# Substitutions in a minibinder against a Microbacterium HTH luxR-type domain-containing protein

The target is an HTH luxR-type domain-containing protein from Microbacterium.

Target sequence: MNAPTAPVDEVEWEKAIAGDGDAFGRLFDRHRRRVQLHSLRLAPTFADAEDVVAITFLEAWRHRDRVRFVDGSMLPWLLLTATNTSRNLTRGVRRYREALARLPPPEPVPDHATDQGYTDVERALSQLSANDQRIVTLCVIEGYSEREAAQALGVPSGTVKSRLSRAKARLRTLLSISLAGPETRTKEVSYES

Starting binder sequence: MSEREERRREVMREGFKIIPELAAAIEAEGGKNEELRDIYNLVILILQQLFARELPVEEAERELERAKRAFEEIVRRLAR

The two are predicted to dock like this:
């Protein structure tokens, strides 16, 4: 008899919904790091990324009857939720910066704090619509198939395909000359370091 | 750095562990037990305030522990 494998997320989630706090804790432990790493790409700071993790799991609980699974995994749903949470935090930081910009101009037409390297990609991603950002998150950044993304989003695969195509085109436009398309590597990070 | 982050993670994990137990207890009492509902709402608030950085981790630890003890007391009372 093979060693038992860990229960799939769907089974653990059913236990959690029924009151098994240890099952929810195990799901948190299982996915926390992946959600954190995902959030670091999108959140303004490391501390914000930790908040994204916590909020993501609270949102999973609040919407526990609507969580979707891909091959028994809730991770795609968690990543989508983390993307939305990160977007909300990023807008808050942007609104604060915009409020400061309404003060008398400090220097000649400086753009935002960063226009160099990885931050440009992160900024462009944050400017996509929520739906476009979610599709890019799953298909480009995390590498899920269009079918898997369709399951996670609850839409037909053809919808994912057409939206992904448009989202990539929009992302290229937002990135101007240094457009990286589906590039996930951060070779532009050299601006930062 | 990592010790404070570890403490925050522990508070989150403990809060996420107790939330389903509270929800089940509330359902078992028909949704009418105000003490259980108050504790449930307190745990949610603790986690929300910790997330928003409106509550220091040390205070969140103390408040969550108080909520756990209150929950345990109610469960013990209902079991008699």
């Amino acid at each position: 008899m093979n060693a038992p494998t860990a229960p799939v997320d769907e089974v653990e989630w059913e236990k959690a919904i029924a009151g098994d706090g240890d099952a929810f804790g195990r799901l948190f432990d299982r996915h926390r790091r992946r959600v954190q790493l995902h959030s670091l790409r999108l959140a303004p700071t490391f501390a914000d990324a930790e908040d994204v993790v916590a909020i993501t799991f609270l949102e999973a609980w609040r919407h526990r009857d609507r969580v979707r699974f891909v091959d028994g995994s809730m991770l795609p749903w968690l990543l989508l939720t983390a993307t939305n949470t990160s977007r909300n935090l990023t807008r808050g930081v942007r609104r604060y910066r915009e409020a400061l910009a309404r003060l008398p101009p400090p220097e000649p037409v400086p753009d935002h704090a960063t226009d160099q390297g990885y931050t440009d990609v992160e900024r462009a991603l944050s400017q996509l619509s929520a739906n476009d950002q979610r599709i890019v998150t799953l298909c480009v950044i995390e590498g899920y198939s269009e079918r898997e993304a369709a399951q996670a989003l609850g839409v037909p695969s053809g919808t994912v395909k057409s939206r992904l195509s448009r989202a990539k085109a929009r992302l290229r436009t937002l990135l101007s000359i240094s457009l990286a398309g589906p590039e996930t590597r951060t070779k532009e990070v050299s601006y930062e370091s | 750095m990592s010790e404070r982050e570890e403490r925050r993670r522990e508070v989150m994990r403990e809060g996420f562990k107790i939330i389903p137990e509270l929800a089940a207890a509330i359902e078992a009492e028909g949704g009418k037990n105000e003490e259980l509902r108050d504790i449930y709402n307190l745990v949610i608030l603790i986690l929300q305030q910790l997330f928003a950085r409106e509550l220091p981790v040390e205070e969140a630890e103390r408040e969550l522990e108080r909520a756990k003890r209150a929950f345990e007391e109610i469960v013990r009372r209902l079991a008699r």

All structures and binding effects described here, however plausible, come from computation and have not been measured.

## Trial 1. Binder positions 13 and 21

R13L and E21D are predicted to weaken binding severely relative to the starting design, which remains the current lead. On the binder's first helix, Arg13 lies against target Gly25 and Phe28 and forms a salt bridge with Asp29, while binder Glu21 touches target Gly21. The variant cannot be placed reliably. Leucine cannot replace the salt bridge, a likely cost, although shortening Glu21 may also matter.

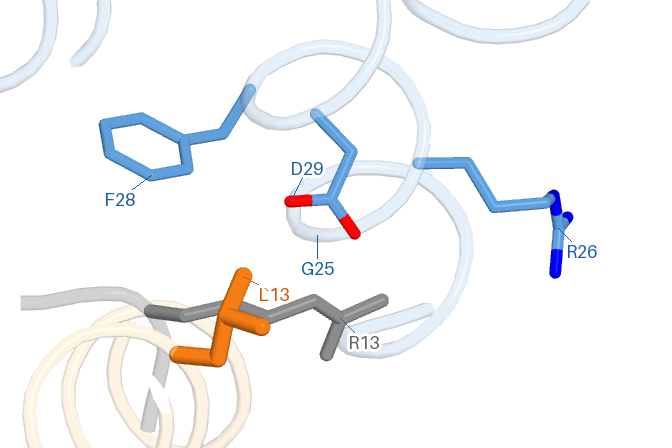
R13L near target Gly25, Phe28 and Asp29, with the old side chain in gray, the new one in orange and target residues in blue. Here and below, any dashes link polar atoms that lie close in one sampled model; some don't hold up in repeat predictions, and the text doesn't count them.

## Trial 2. Binder positions 19, 23 and 40

With I19V, A23M and Y40F, the modelled interaction gets much weaker. All the original residues meet target Trp61: Ile19 and Ala23 rest against it, and Tyr40, on the second helix, hydrogen-bonds to it. No dependable complex emerges. Removing the tyrosine hydroxyl while resizing the nonpolar side chains probably spoils the fit around the tryptophan.

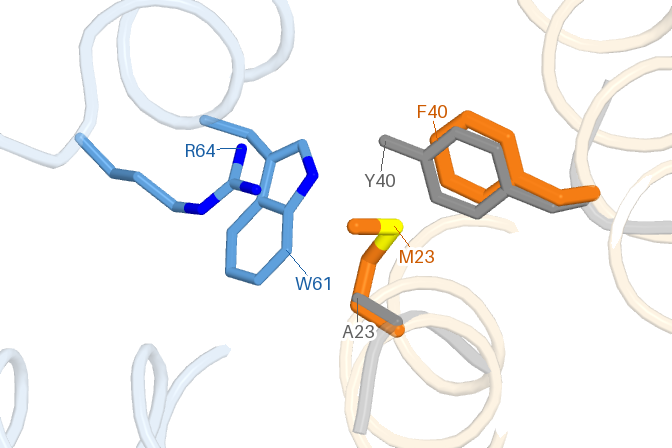
Y40F and A23M beside target Trp61 and Arg64, with the variant laid onto the earlier pose.

## Trial 3. Binder positions 16, 19 and 40

The combination of F16I, I19V and Y40R underperforms by a wide margin in silico. Binder Phe16 occupies a hydrophobic patch formed by target Phe24, Phe28, Ala54, Phe57 and Leu58. The variant's placement is uncertain, but isoleucine would be expected to cover less of this patch, while the other substitutions disturb the partners of target Trp61.

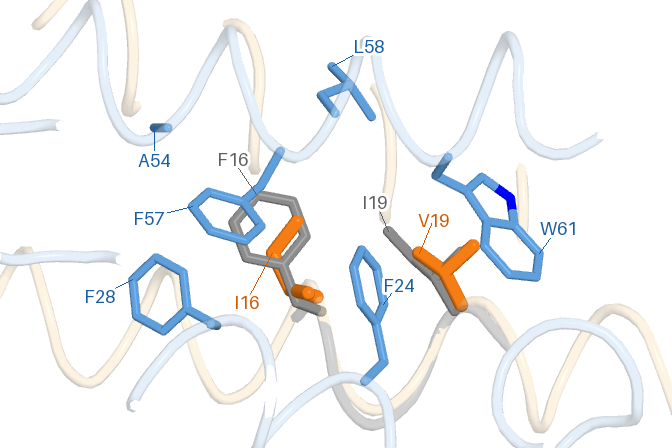
F16I and I19V laid onto the earlier pose, among target Phe24, Phe28, Phe57, Leu58 and Trp61.

## Trial 4. Binder positions 16, 17 and 21

F16Y, K17S and E21L are together predicted to impair binding greatly. In the current lead, Lys17 forms a salt bridge with target Asp22, and both it and Glu21 touch target Gly21. Serine gives up that charge pair, and Tyr16 brings a hydroxyl to the hydrophobic patch. Without a credible binding arrangement, the loss cannot be assigned to any one substitution.

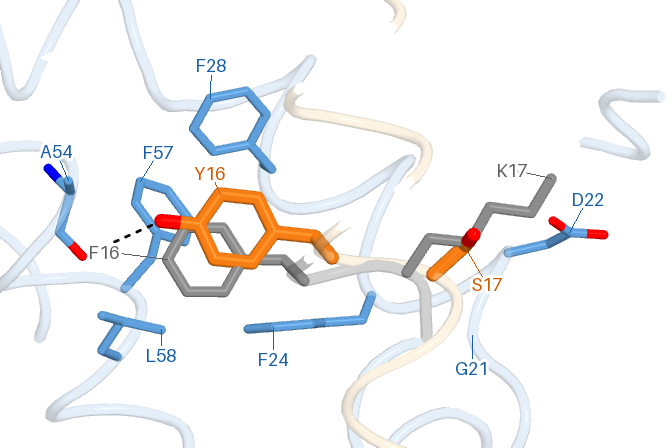
F16Y and K17S with target Gly21, Asp22, Phe24, Phe28 and Phe57.

## Trial 5. Binder positions 20 and 46

The modelled interaction becomes far weaker with P20V and I46F. Binder Pro20 nestles against target Gly19, Gly21, Phe24 and Trp61. Valine keeps these neighbours and also reaches target Ala16 and Asp20, while binder position 46 makes no lasting contact in either form. The contacts do not explain the loss. Branched valine may suit this stretch of helix poorly, or Phe46 may disturb the binder's own fold.

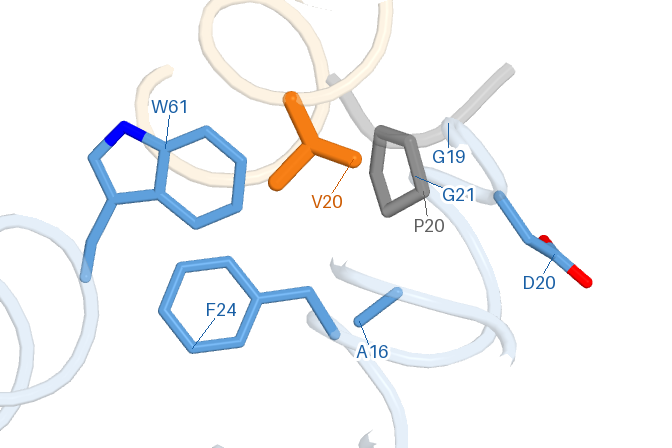
P20V surrounded by target Ala16, Gly19, Asp20, Gly21, Phe24 and Trp61.

## Trial 6. Binder positions 16, 20 and 34

A variant carrying F16M, P20V and E34D falls far below the current lead in silico. Met16 stays in the hydrophobic patch but loses target Leu58. Val20 again retains proline's neighbours, and binder position 34 stays out of the interface. A second large loss with P20V casts suspicion on valine, though it is never tested alone and the flexible methionine may contribute.

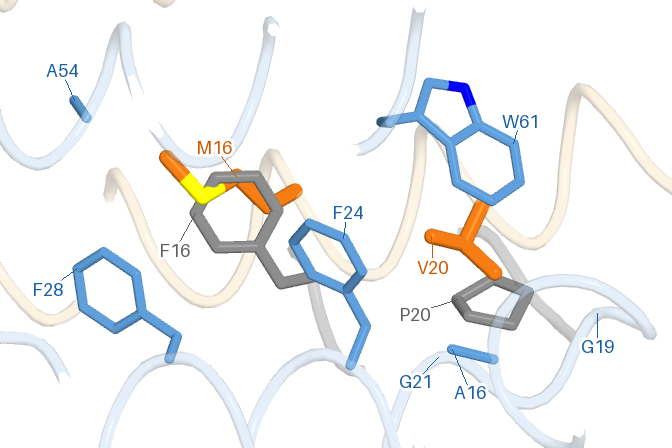
P20V and F16M against target Gly19, Gly21, Phe24, Phe28, Ala54 and Trp61.

## Trial 7. Binder positions 5 and 8

E5H and R8Y leave predicted binding essentially unchanged and are not kept. Early in the first helix, His5 preserves glutamate's contact with target Phe46 and adds a hydrogen bond to Glu50. Tyr8 lies against target Glu50 and replaces arginine's salt bridge to Asp51 with a hydrogen bond. Binder Arg13 also gains a hydrogen bond to the backbone of target Gly25. The new interactions appear only to offset the lost charge pair.

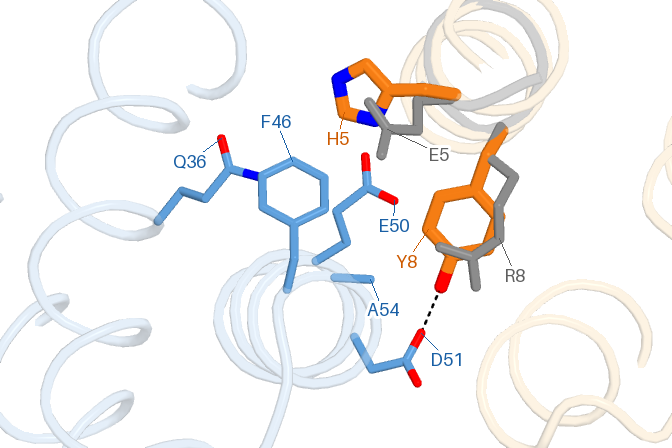
R8Y and E5H near target Phe46, Glu50 and Asp51.

## Trial 8. Binder positions 9 and 49

R9Y with Q49R is predicted to strengthen binding, and the variant becomes the current lead. Binder Arg9 sits against target Arg32, bringing positive charges close together. Tyrosine removes that repulsion, rests against target Phe28 and Arg32, and hydrogen-bonds to Asp29. Position 49 has no persistent target partner before or after, so Tyr9 is the likelier source of the gain, although it is not isolated.

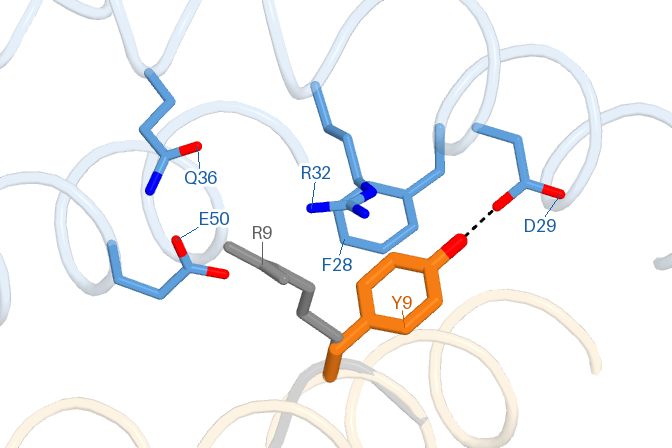
R9Y beside target Phe28, Asp29 and Arg32.

## Trial 9. Binder positions 23, 51 and 53

Adding A23I, F51Y and R53Q is predicted to impair binding, so the current lead stands. Ile23 still meets target Trp61. On the second helix, binder Phe51 covers target Ala54, Ile55 and Leu58, whereas Tyr51 touches Asp51 and Ile55. In the following loop, binder Arg53 has a salt bridge to target Asp51 and a hydrogen bond to the Ala47 backbone; glutamine offers only a hydrogen bond to Asp51. The lost charge pair is one plausible cause.

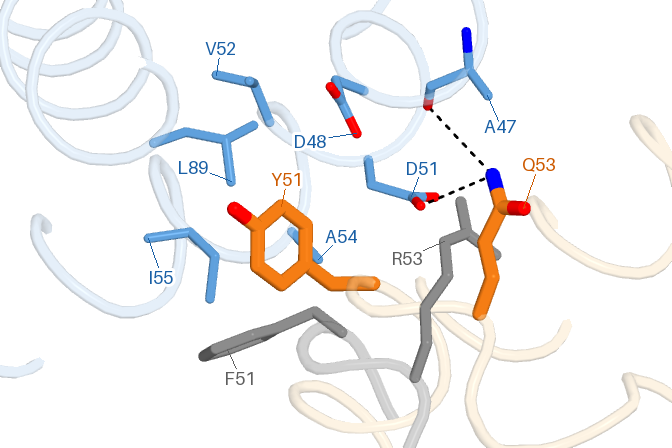
F51Y and R53Q near target Ala47, Asp51, Ala54 and Ile55.

## Trial 10. Binder positions 17 and 44

In silico, K17R and I44R perform about as well as the current lead, which is retained. Arg17 touches target Gly21 and Asp22 but lacks lysine's salt bridge, suggesting that this bridge is dispensable here. Position 44 only grazes target Leu58 as either residue, and binder Gln48 comes to rest against that leucine.

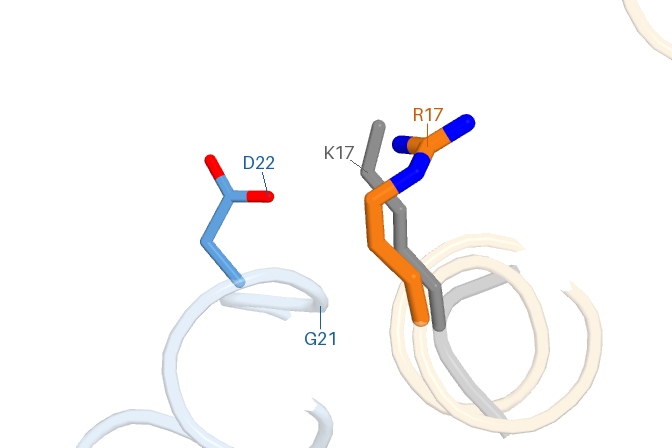
K17R next to target Gly21 and Asp22.

## Trial 11. Binder positions 1, 16 and 20

M1I, F16E and P20Q make the modelled interaction dramatically weaker. Binder Met1 merely brushes target Arg32, but Phe16 and Pro20 cover the nonpolar surface around target Phe24. The variant finds no trustworthy position. Burying a charged glutamate among aromatic rings would be costly, and glutamine adds bulk and polarity close by.

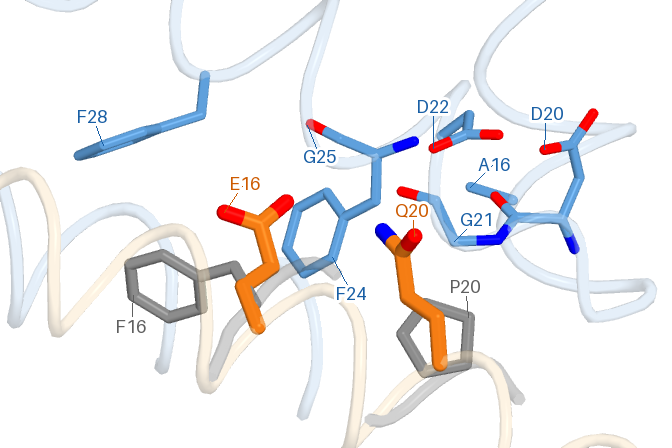
F16E and P20Q laid onto the earlier pose, near target Gly21, Phe24, Gly25 and Phe28.

## Trial 12. Binder positions 20 and 23

A sharp weakening of binding is predicted for P20R and A23K. Binder Pro20 and Ala23 are compact residues lying against target Trp61, and no reliable complex forms once they are replaced. Long, positively charged side chains probably cannot fit where the surfaces approach so closely, and target Arg64 nearby may repel them.

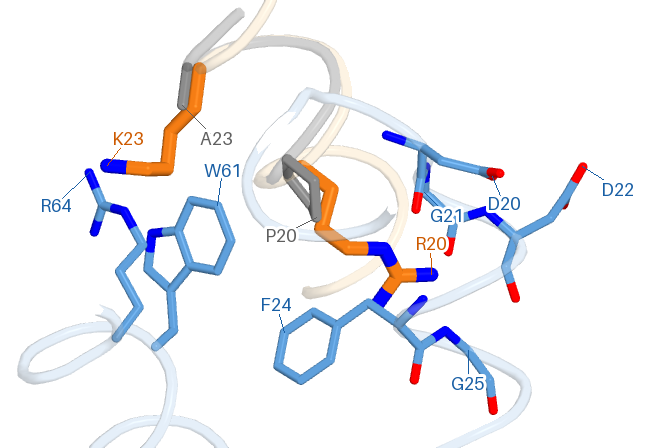
P20R and A23K laid onto the earlier pose, near target Gly21, Phe24, Trp61 and Arg64.

## Trial 13. Binder positions 41, 47 and 51

The variant with N41A, L47I and F51S outperforms the current lead in silico and replaces it. Ser51 gives up phenylalanine's nonpolar contacts and hydrogen-bonds to target Asp51. Ile47 reaches target Leu58, which its predecessor did not consistently touch, while position 41 remains uninvolved.

On the first helix, binder Glu5 gains a hydrogen bond to target Gln36, and Tyr9 trades its hydrogen bond to Asp29 for contacts with Gln36 and Glu50. The smaller serine may let the binder settle differently while isoleucine takes over at Leu58, but the credit belongs to the set.

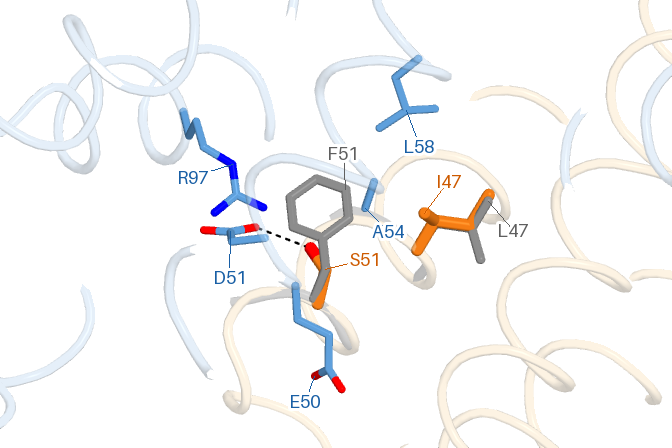
F51S and L47I near target Glu50, Asp51, Ala54 and Leu58, with the old binder laid onto the new pose.

## Trial 14. Binder positions 20 and 45

P20S and L45I have no appreciable effect on the modelled interaction and are set aside. Ser20 keeps contact with target Phe24 and Trp61 and hydrogen-bonds to the Ala16 backbone. Ile45 loses leucine's contacts with target Ala101 and Leu103. Proline is therefore replaceable in this setting, and small size may be what position 20 chiefly needs.

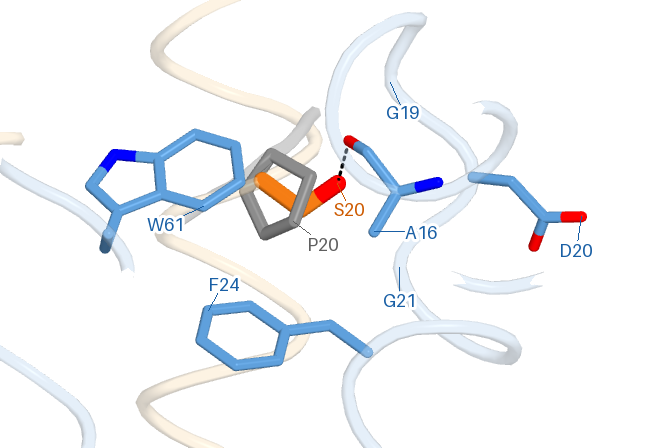
P20S with target Ala16, Phe24 and Trp61.

## Trial 15. Binder positions 42, 48 and 49

Predicted binding holds steady with L42A, Q48K and R49Q, and the current lead stays. Position 42 lies outside the interface, Lys48 touches target Leu58 as glutamine does, and Gln49 loses only a glancing contact with target Leu103. Binder Tyr9 regains target Asp29 in place of Gln36 and Glu50, Glu5 releases Gln36, and Met12 reaches Ala54. That position 49 reverts without evident cost supports Tyr9 as the useful substitution in trial 8.

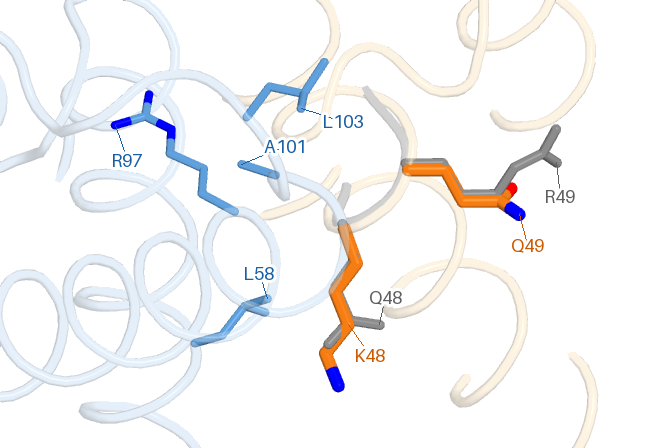
Q48K and R49Q near target Leu58, Ala101 and Leu103.

## Trial 16. Binder positions 16, 44 and 51

F16Y, I44W and S51H roughly match the current lead in silico and are not adopted. The binder shifts, and Tyr16 keeps target Phe24, Phe28 and Phe57 but loses Ala54 and Leu58. Trp44 extends beyond isoleucine's contact with Leu58 to target Phe24, Phe57 and Trp61, with a backbone hydrogen bond to Tyr96. His51 leaves target Asp51 for Phe28, Glu50, Val53 and Ala54.

Binder Gln48 now hydrogen-bonds to target Asp51, while Glu5 and Tyr9 lose Gln36. Tyrosine can thus be accommodated at position 16, unlike in trial 4, perhaps because Trp44 shares the hydrophobic patch.

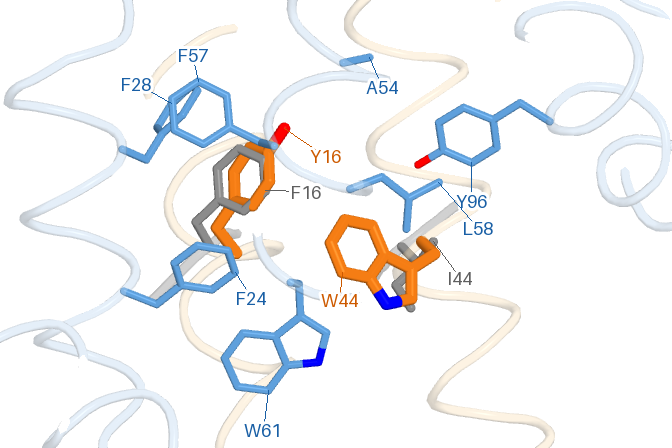
F16Y and I44W among target Phe24, Phe28, Phe57, Leu58, Trp61 and Tyr96.

## Trial 17. Binder positions 12, 13 and 51

M12L, R13A and S51D are predicted to impair binding heavily, and the current lead is unchanged. The binder moves, and position 12 leaves target Phe28 for Leu58. Ala13 lacks arginine's salt bridge to target Asp29 and scarcely reaches Leu58, while binder Lys17 loses its close contact with Asp22. The binder's new Asp51 pairs with target Arg62, abandoning serine's partner, the target's own Asp51. Repulsion between these aspartates and the loss of Arg13 could both drive the displacement.

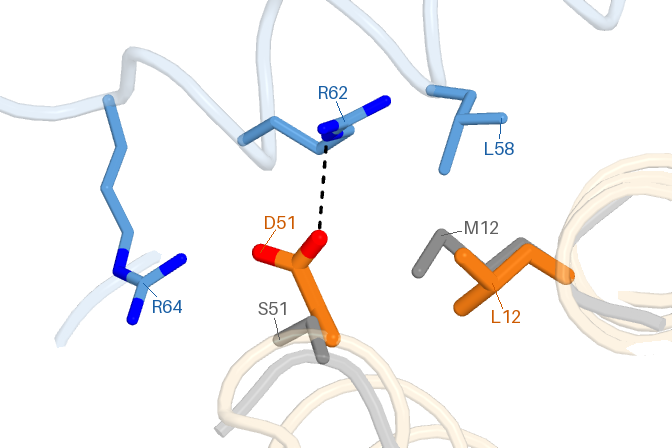
S51D and M12L near target Leu58, Arg62 and Arg64, with the old binder laid onto the new pose.

## The final design and what the target favors

The best design overall comes from trial 13 and carries R9Y, N41A, L47I, Q49R and F51S. It outperforms the starting design in silico, and its interface is modelled with confidence.

Final binder sequence: MSEREERRYEVMREGFKIIPELAAAIEAEGGKNEELRDIYALVILIIQRLSARELPVEEAERELERAKRAFEEIVRRLAR

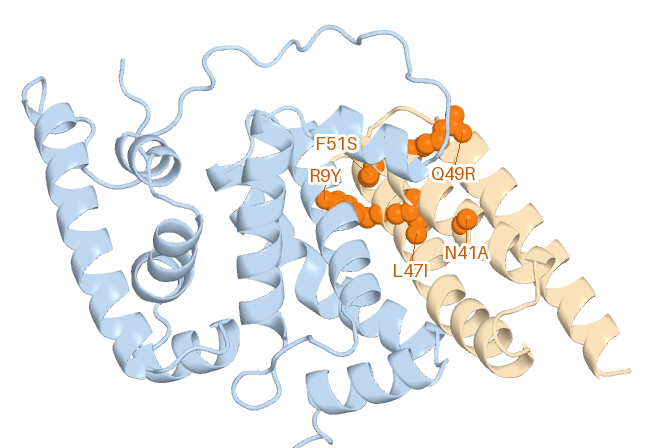
The whole final complex, with the target in pale blue, the binder in pale orange and side chains that differ from the start as orange spheres.

The predictions favor an aromatic residue at binder position 16, best supported as phenylalanine, in the patch of target Phe24, Phe28, Ala54, Phe57 and Leu58. Around target Trp61, they favor retaining Ile19, Ala23 and the hydrogen-bonding Tyr40, with a small proline or serine at position 20.

Around this core, they favor Arg13 opposite target Asp29, a neutral aromatic such as Tyr9 beside target Arg32, and Arg53 near the acidic target Glu50 and Asp51. Binder Ser51 at target Asp51 does well in combination with Ile47 at Leu58. Binder positions 5, 8, 17, 44, 45, 48 and 49 appear more tolerant.

The predictions argue against removing Arg13, placing nonaromatic residues at position 16, using valine or long side chains at position 20, and setting like charges opposite target Arg32 or Asp51. Because every trial combines substitutions, these preferences remain inferences, and additional contacts alone do not ensure stronger predicted binding.